Engineer: The target is the small ribosomal subunit protein bS6 from an Anaerolineae bacterium: MNEYELVFIIQPNADEARQAAVKERVAAYIAANGGEVTNMRDWGMRRLAYPIRKMSSGFYVITRFRLAPNAVAGLQRELRLNEDVLRGLIVRSDEVAAPAQ

The starting binder is a nanobody: EVQLVESGGGQVETGGSLRLSCQASGSTFRIIVEAWFRQRPGKEREFVATIGYSEGTTTYGSSVKGRFTISRDNAKSTVYLQMNSLKPEDTAVYYCYAVDSGRSSWGQGTQVTVSS

Co-folded model of the target and the binder:
């Protein structure tokens, strides 16, 4: 098990139910692969540094978790395939400095 | 913060059934996912089943699929694990797990022993 941080951005037009569904899929994937979410926090609606899919804002969620390294690629795939996710970035948090804000 | 308490563990013969309960208390409206894990003797903790809070989507570990069923009673803030066709290999401490919008929580575990 390694420790990771995921920042993912939910498209701004997703209502609360769709936001909850995205968070649920992330947490369920991690659990189903023997991992553990240690923290999942909403940063909320933020302006993007540049537009993504013609959208200028998004709903940011930060997740810290433990997961086997061989399952991380599948999590990335889950995020990429979710139409409500504008972007997801996973970094190994036990080897890297905290991301810049 | 969410506290989780498991119950329903015990001793049962091979082929028998048990139903585990996990009662959540505290800020249960923040729960995103609930799950069961187990730790068999000398093994690492392993995934058993998940249930999503908003959509109710369930996922099972391959060794229990078809035999175990996870369900939730929102009125009681309780998640269940119905374990059918139990085998000696299912002997473990079963842990309830929840992710909320802040952190995750674990119960203290309940022992299940399946005798041959």
């Amino acid at each position: 098990m390694n420790e990771y941080e995921l920042v993912f951005i939910i498209q701004p037009n997703a209502d609360e139910a769709r936001q909850a569904a995205v968070k649920e899929r992330v947490a369920a994937y991690i659990a189903a692969n023997g991992g553990e979410v240690t923290n999942m926090r909403d940063w909320g609606m933020r302006r993007l540094a540049y537009p993504i899919r013609k959208m200028s804002s998004g709903f940011y969620v930060i997740t810290r978790f433990r997961l086997a390294p061989n399952a991380v690629a599948g999590l990335q795939r889950e995020l990429r395939l979710n139409e409500d996710v504008l972007r997801g970035l996973i970094v190994r948090s036990d080897e890297v400095a905290a991301p810049a804000q | 913060e969410v506290q989780l308490v498991e119950s329903g563990g015990g001793q049962v013969e091979t082929g028998g059934s048990l139903r585990l309960s996990c009662q959540a208390s505290g800020s249960t409206f923040r729960i995103i996912v609930e799950a069961w894990f187990r730790q068999r003797p000398g093994k690492e903790r392993e995934f058993v089943a998940t249930i999503g809070y908003s959509e109710g989507t369930t996922t099972y570990g391959s060794s229990v699929k078809g035999r175990f069923t996870i369900s939730r009673d929102n009125a009681k803030s309780t998640v269940y694990l119905q374990m059918n066709s139990l085998k000696p290999e299912d002997t473990a401490v079963y842990y309830c797990y929840a992710v909320d919008s802040g952190r995750s929580s674990w119960g203290q575990g309940t022992q299940v022993t399946v005798s041959s």

Both chains are numbered sequentially, with no antibody scheme. Where does the nanobody sit?

Analyst: It covers a target helix carrying K23, E24, A27, A28, A31 and A32, and the neighboring strand from E36 to M40. The binder's CDR1 and CDR2 gather around E24, its framework residues F37 and F47 rest on the alanine-rich end of the helix, and CDR3 runs along the strand, with framework W106 against target E36. All structures and outcomes here are predictions, with no laboratory measurement behind them.

Engineer: Call the best design at any point the parent. The first candidate is S54->T in CDR2, where serine has a backbone hydrogen bond to target E24. What happens?

Analyst: Predicted binding is unchanged, so the starting design stays the parent. Threonine makes the same backbone bond, and its extra methyl group appears to add nothing useful.

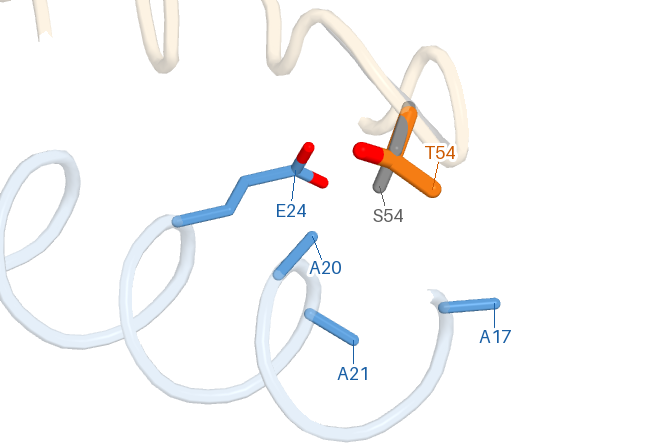
S54->T is shown near target A17, A20, A21 and E24, with the old side chain gray, the new one orange and target residues blue. Here and below, any dashes link polar atoms that lie close in one sampled model; the description keeps to bonds found in a majority of the models.

Engineer: In CDR1, I32 lies against target K23 and E24. How does I32->Y fare?

Analyst: The predicted effect is positive, and this candidate becomes the parent. Tyrosine keeps those contacts, reaches target A20 and M40, and hydrogen-bonds to K23. Binder E55 also loses its contacts with target A21 and E24, including a close approach between like charges. Both the wider coverage and the relief of repulsion may contribute.

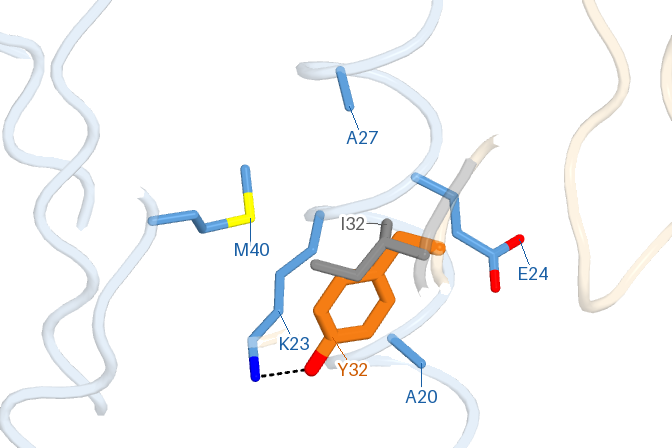
I32->Y is shown with target A20, K23, E24, A27 and M40.

Engineer: Y97 in CDR3 rests on target E36 and hydrogen-bonds to the backbone of V37. What about Y97->W?

Analyst: Predicted binding is greatly reduced, and Y97 stays. Tryptophan touches target A31 and V37 but gives up the E36 contact and the hydrogen bond. Binder F37 also loses target G34, and binder V99 loses target A27, suggesting that the larger ring unsettles its neighbors.

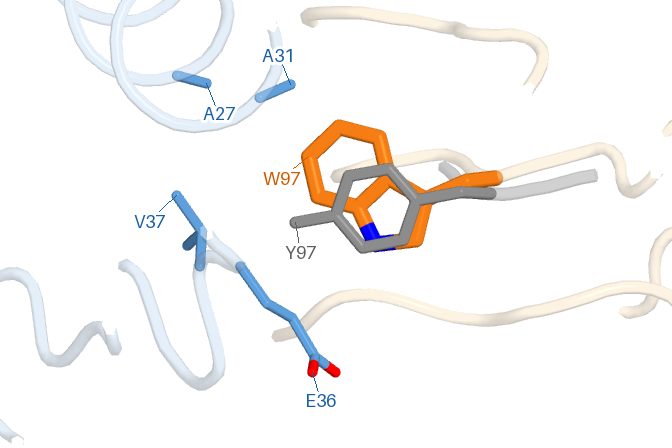
Y97->W is shown with target A27, A31, E36 and V37.

Engineer: V99, also in CDR3, sits against target A27 and V37. What does V99->M do?

Analyst: That candidate is far inferior by the score and is dropped. Methionine keeps both contacts and adds target M40, but binder Y32 loses M40, and binder Y97 loses its hold on E36 and V37. The longer side chain probably displaces interactions worth more than the one it adds.

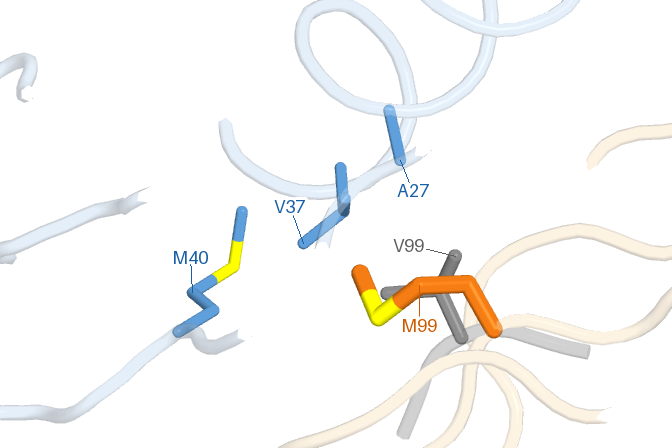
V99->M is shown with target A27, V37 and M40.

Engineer: The parent's Y32 touches target A20, K23, E24 and M40, with a hydrogen bond to K23. And Y32->W?

Analyst: The substitution is computed to be unfavorable, so tyrosine remains. Tryptophan still meets K23, E24 and M40, but the A20 contact and the hydrogen bond are gone. Tyrosine's shape and hydroxyl seem to matter more than aromatic size.

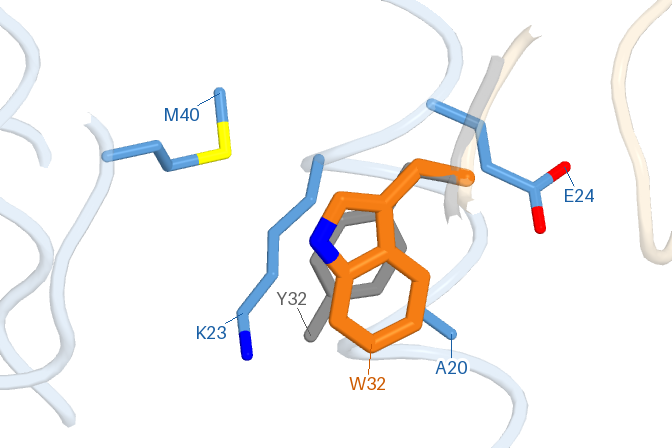
Y32->W is shown with target A20, K23, E24 and M40.

Engineer: In this parent, R30 of CDR1 leans on target A20 and forms a salt bridge with E24. How does R30->W compare?

Analyst: The predicted effect is strongly negative, and the parent stands. Tryptophan only grazes target E16. A rigid, neutral ring cannot pair with the glutamate's charge, and losing that pairing along with the A20 contact is the likely cost.

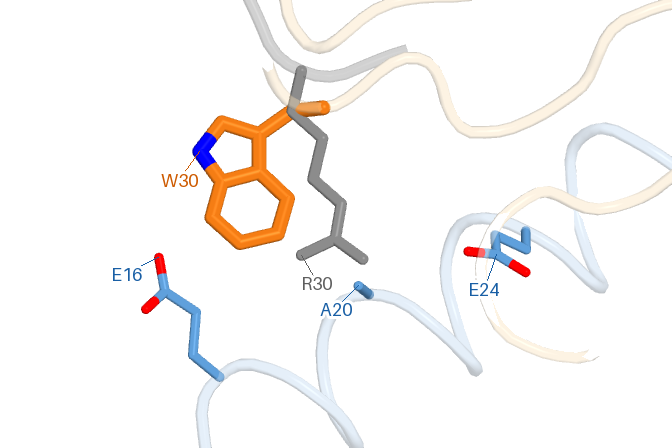
R30->W is shown with target E16, A20 and E24.

Engineer: Binder S54 now hydrogen-bonds to target E24 through both backbone and side chain. What comes of S54->H?

Analyst: Predicted binding is essentially unchanged, so serine is kept. Histidine preserves the bonds and packs against target A20 and E24. Binder E55 regains a backbone bond to E24 but brings its negative charge close, while binder R30 nears the positive target K23. The gains and repulsions may cancel.

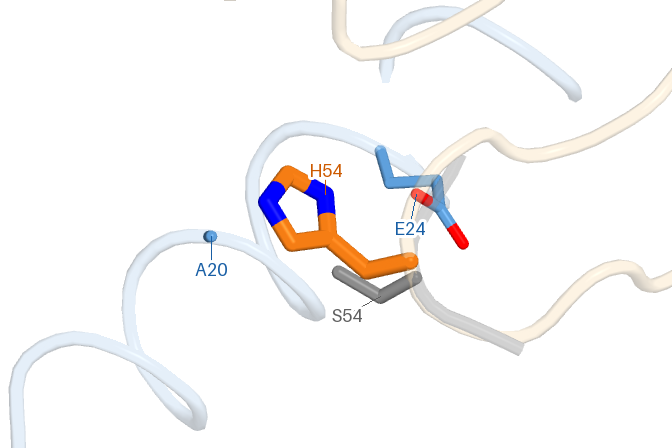
S54->H is shown with target A20 and E24.

Engineer: Take binder R30 again, with its contact to target A20 and salt bridge to E24. What about R30->L?

Analyst: It is inferior by the score, and arginine stays. Leucine finds no lasting contact with the target. Since both hydrophobic replacements fall short, arginine's reach and positive charge probably suit this spot.

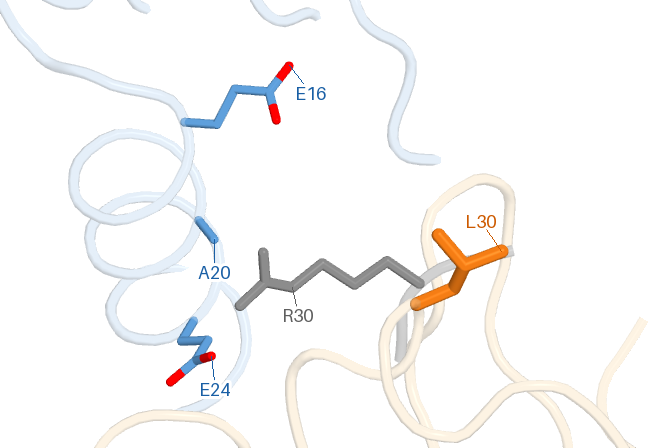
R30->L is shown with target E16, A20 and E24.

Engineer: One candidate combines Y32->F and V99->G. The tyrosine covers target A20, K23, E24 and M40 and bonds to K23, while the valine touches A27 and V37. What is the result?

Analyst: The pair is computed to be highly unfavorable, and neither substitution is kept. The binder cannot be placed reliably, so there are no new contacts to interpret. Phenylalanine lacks the hydroxyl, and glycine removes a packing side chain and may loosen the loop, but their effects cannot be separated.

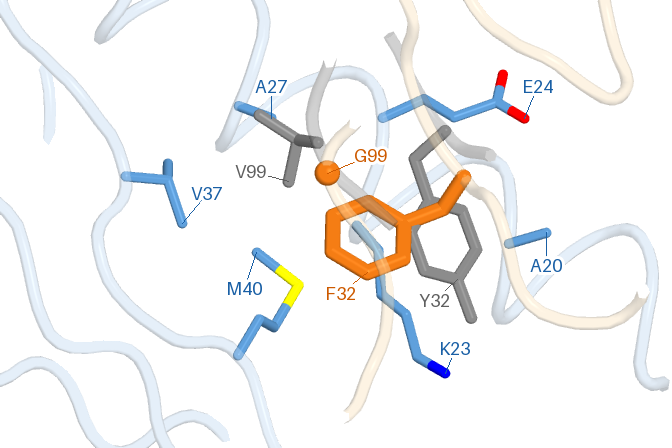
Y32->F and V99->G are shown with target A20, K23, E24, A27, V37 and M40.

Engineer: R103 in CDR3 only brushes target T38, N39 and M40. How does R103->L turn out?

Analyst: Predicted binding is reduced, so R103 is retained. Leucine remains in faint contact with T38 and N39. Such marginal contacts do not explain the decline.

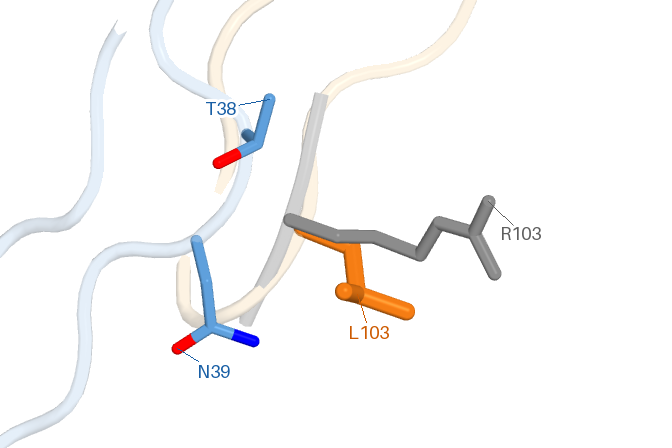
R103->L is shown with target T38 and N39.

Engineer: What about S54->N together with Y97->E? The serine hydrogen-bonds to target E24, and the tyrosine lies on E36 and bonds to the V37 backbone.

Analyst: The predicted effect is negative and large, and the parent is kept. No trustworthy arrangement of the complex emerges. Glutamate would remove the ring and put a negative charge near target E36, a plausible cause, although a contribution from asparagine cannot be excluded.

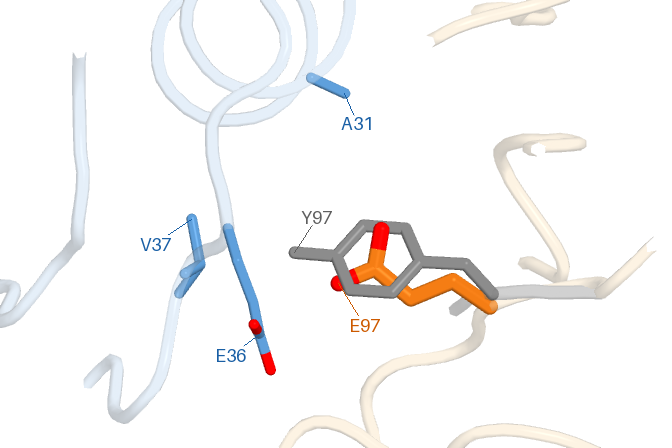
Y97->E is shown with target A31, E36 and V37, with the candidate laid onto the parent's pose.

Engineer: T50 in CDR2 makes only light contact with target A28. What does T50->D give?

Analyst: A candidate far inferior by the score, so threonine stays. Its position on the target is uncertain. One possibility is that aspartate, facing the helix's alanines, would have to shed water with no partner for its charge.

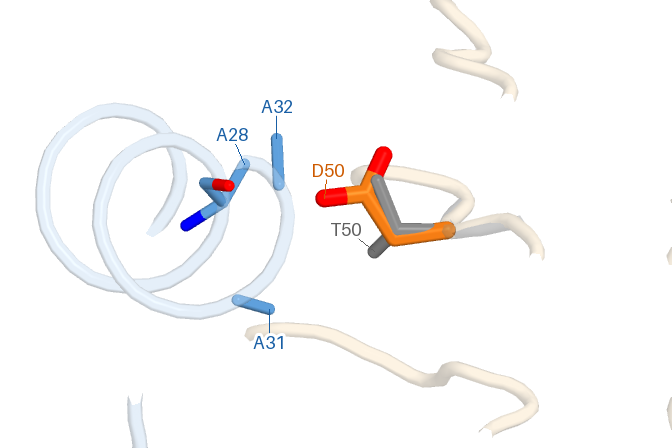
T50->D is shown with target A28, A31 and A32, with the candidate laid onto the parent's pose.

Engineer: D100 in CDR3 just grazes target M40. And D100->A?

Analyst: Predicted binding is improved, and A100 joins Y32 in the new parent. Alanine itself still hardly meets M40. However, binder S104 gains packing and a backbone-to-backbone hydrogen bond with target T38, while binder G102 loses its backbone bond to N39. The benefit looks indirect, perhaps from the loop settling differently along the strand.

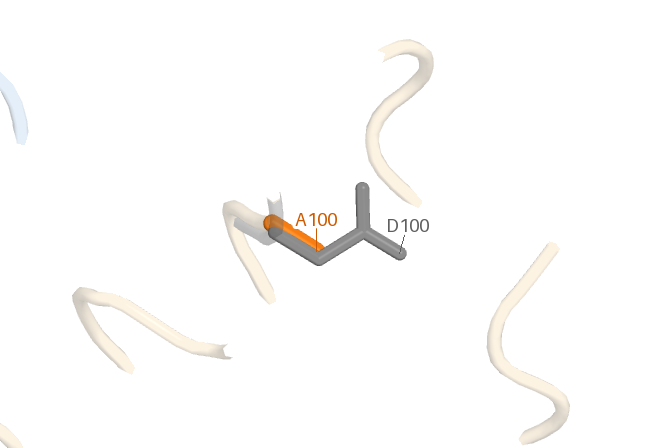
D100->A is shown with no target residue close enough to be drawn.

Engineer: Binder V99 still rests on target A27 and V37. How does V99->I do?

Analyst: It is computed to be unfavorable, and valine remains. Isoleucine touches the same residues, but binder S104 loses its packing and backbone bond with target T38. As with methionine, a larger side chain here seems to disturb contacts elsewhere in CDR3.

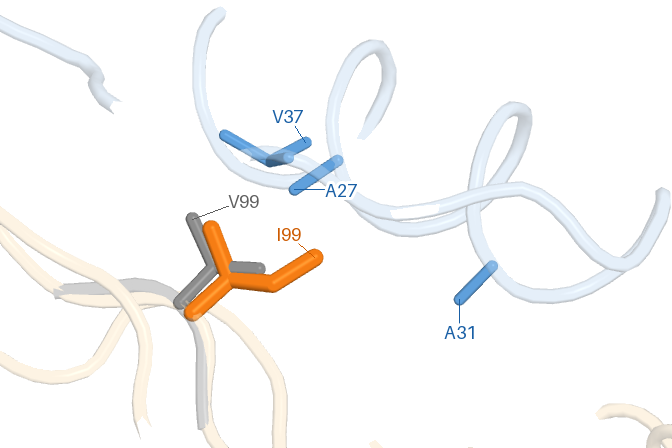
V99->I is shown with target A27, A31 and V37.

Engineer: Another candidate pairs V33->I in CDR1 with Y53->M in CDR2. The valine lies against target E24, A27 and A28, and the tyrosine now only skims E24. What happens?

Analyst: It is superior by the score and becomes the parent. I33 covers the same residues as valine, and M53 makes a backbone hydrogen bond to E24. Isoleucine may fill the space over the alanines more fully, and methionine may let the backbone approach, but neither can be credited alone.

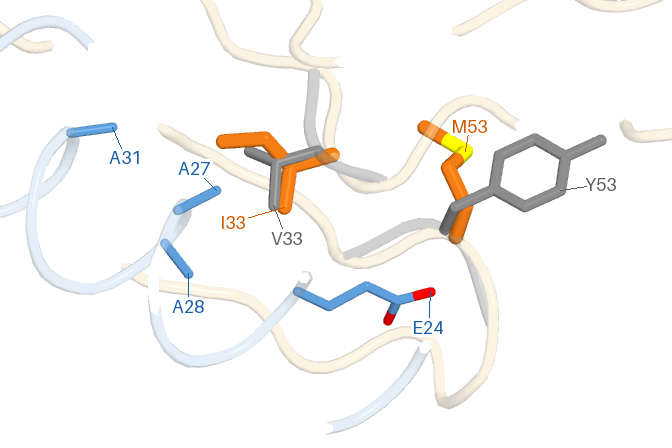
V33->I and Y53->M are shown with target E24, A27, A28 and A31.

Engineer: S104 in CDR3 hydrogen-bonds to the backbone of target V37, and has packing and a backbone-to-backbone bond with T38. What about S104->A?

Analyst: The predicted effect is neutral, so the parent keeps serine. Alanine loses the bond to V37 but preserves both interactions with T38, which suggests that the hydroxyl is dispensable.

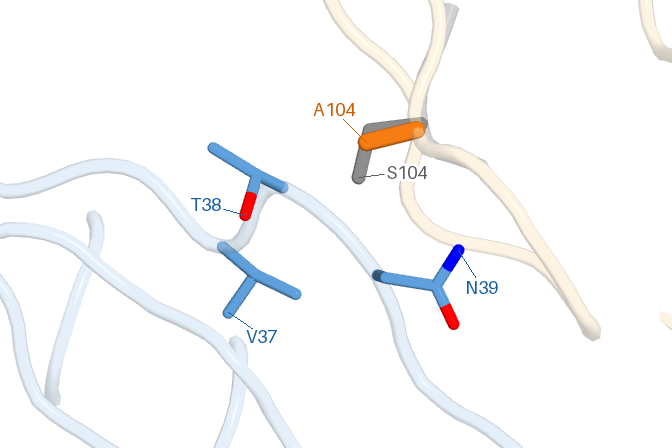
S104->A is shown with target V37, T38 and N39.

Engineer: Which design is best overall?

Analyst: The one carrying I32->Y, V33->I, Y53->M and D100->A. Its predicted binding is greatly improved over the start, and its interface is modelled with confidence. Its sequence is: EVQLVESGGGQVETGGSLRLSCQASGSTFRIYIEAWFRQRPGKEREFVATIGMSEGTTTYGSSVKGRFTISRDNAKSTVYLQMNSLKPEDTAVYYCYAVASGRSSWGQGTQVTVSS

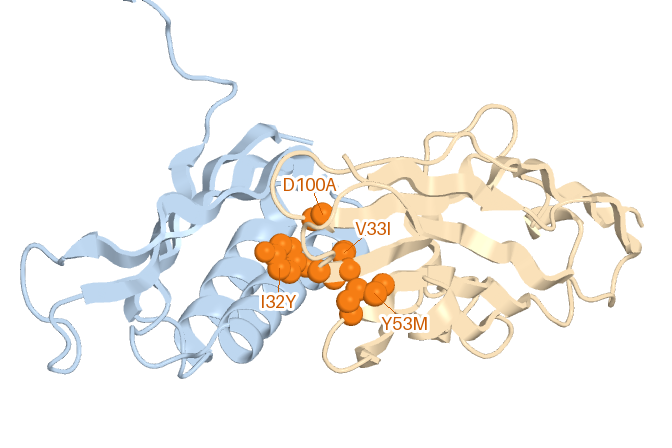
The whole final complex is shown with the target pale blue, the binder pale orange and side chains that differ from the start as orange spheres.

Engineer: What does this target want from a binder?

Analyst: Along the helix, the predictions favor nonpolar cover for the target's alanines and polar partners for K23 and E24. Tyrosine at binder position 32 does both jobs, while I33, F37 and F47 cover alanines farther along. Arginine is preferred at 30, although the final model shows only its packing against target A20, without the salt bridge. CDR2 holds E24 largely through its backbone, and position 54 accepts serine, threonine or histidine.

Along the strand, they favor tyrosine at binder position 97, a compact valine at 99, alanine over aspartate at 100, and arginine over leucine at 103. Binder G102 and S104 pair backbone to backbone with target M40 and T38, and binder W106 holds E36.

The predictions argue against extra bulk at 97 or 99, tryptophan at 32, hydrophobic replacements at 30, and negative charge at 50 and possibly 97. They favor side chains that fit their own space while leaving their neighbors' contacts in place.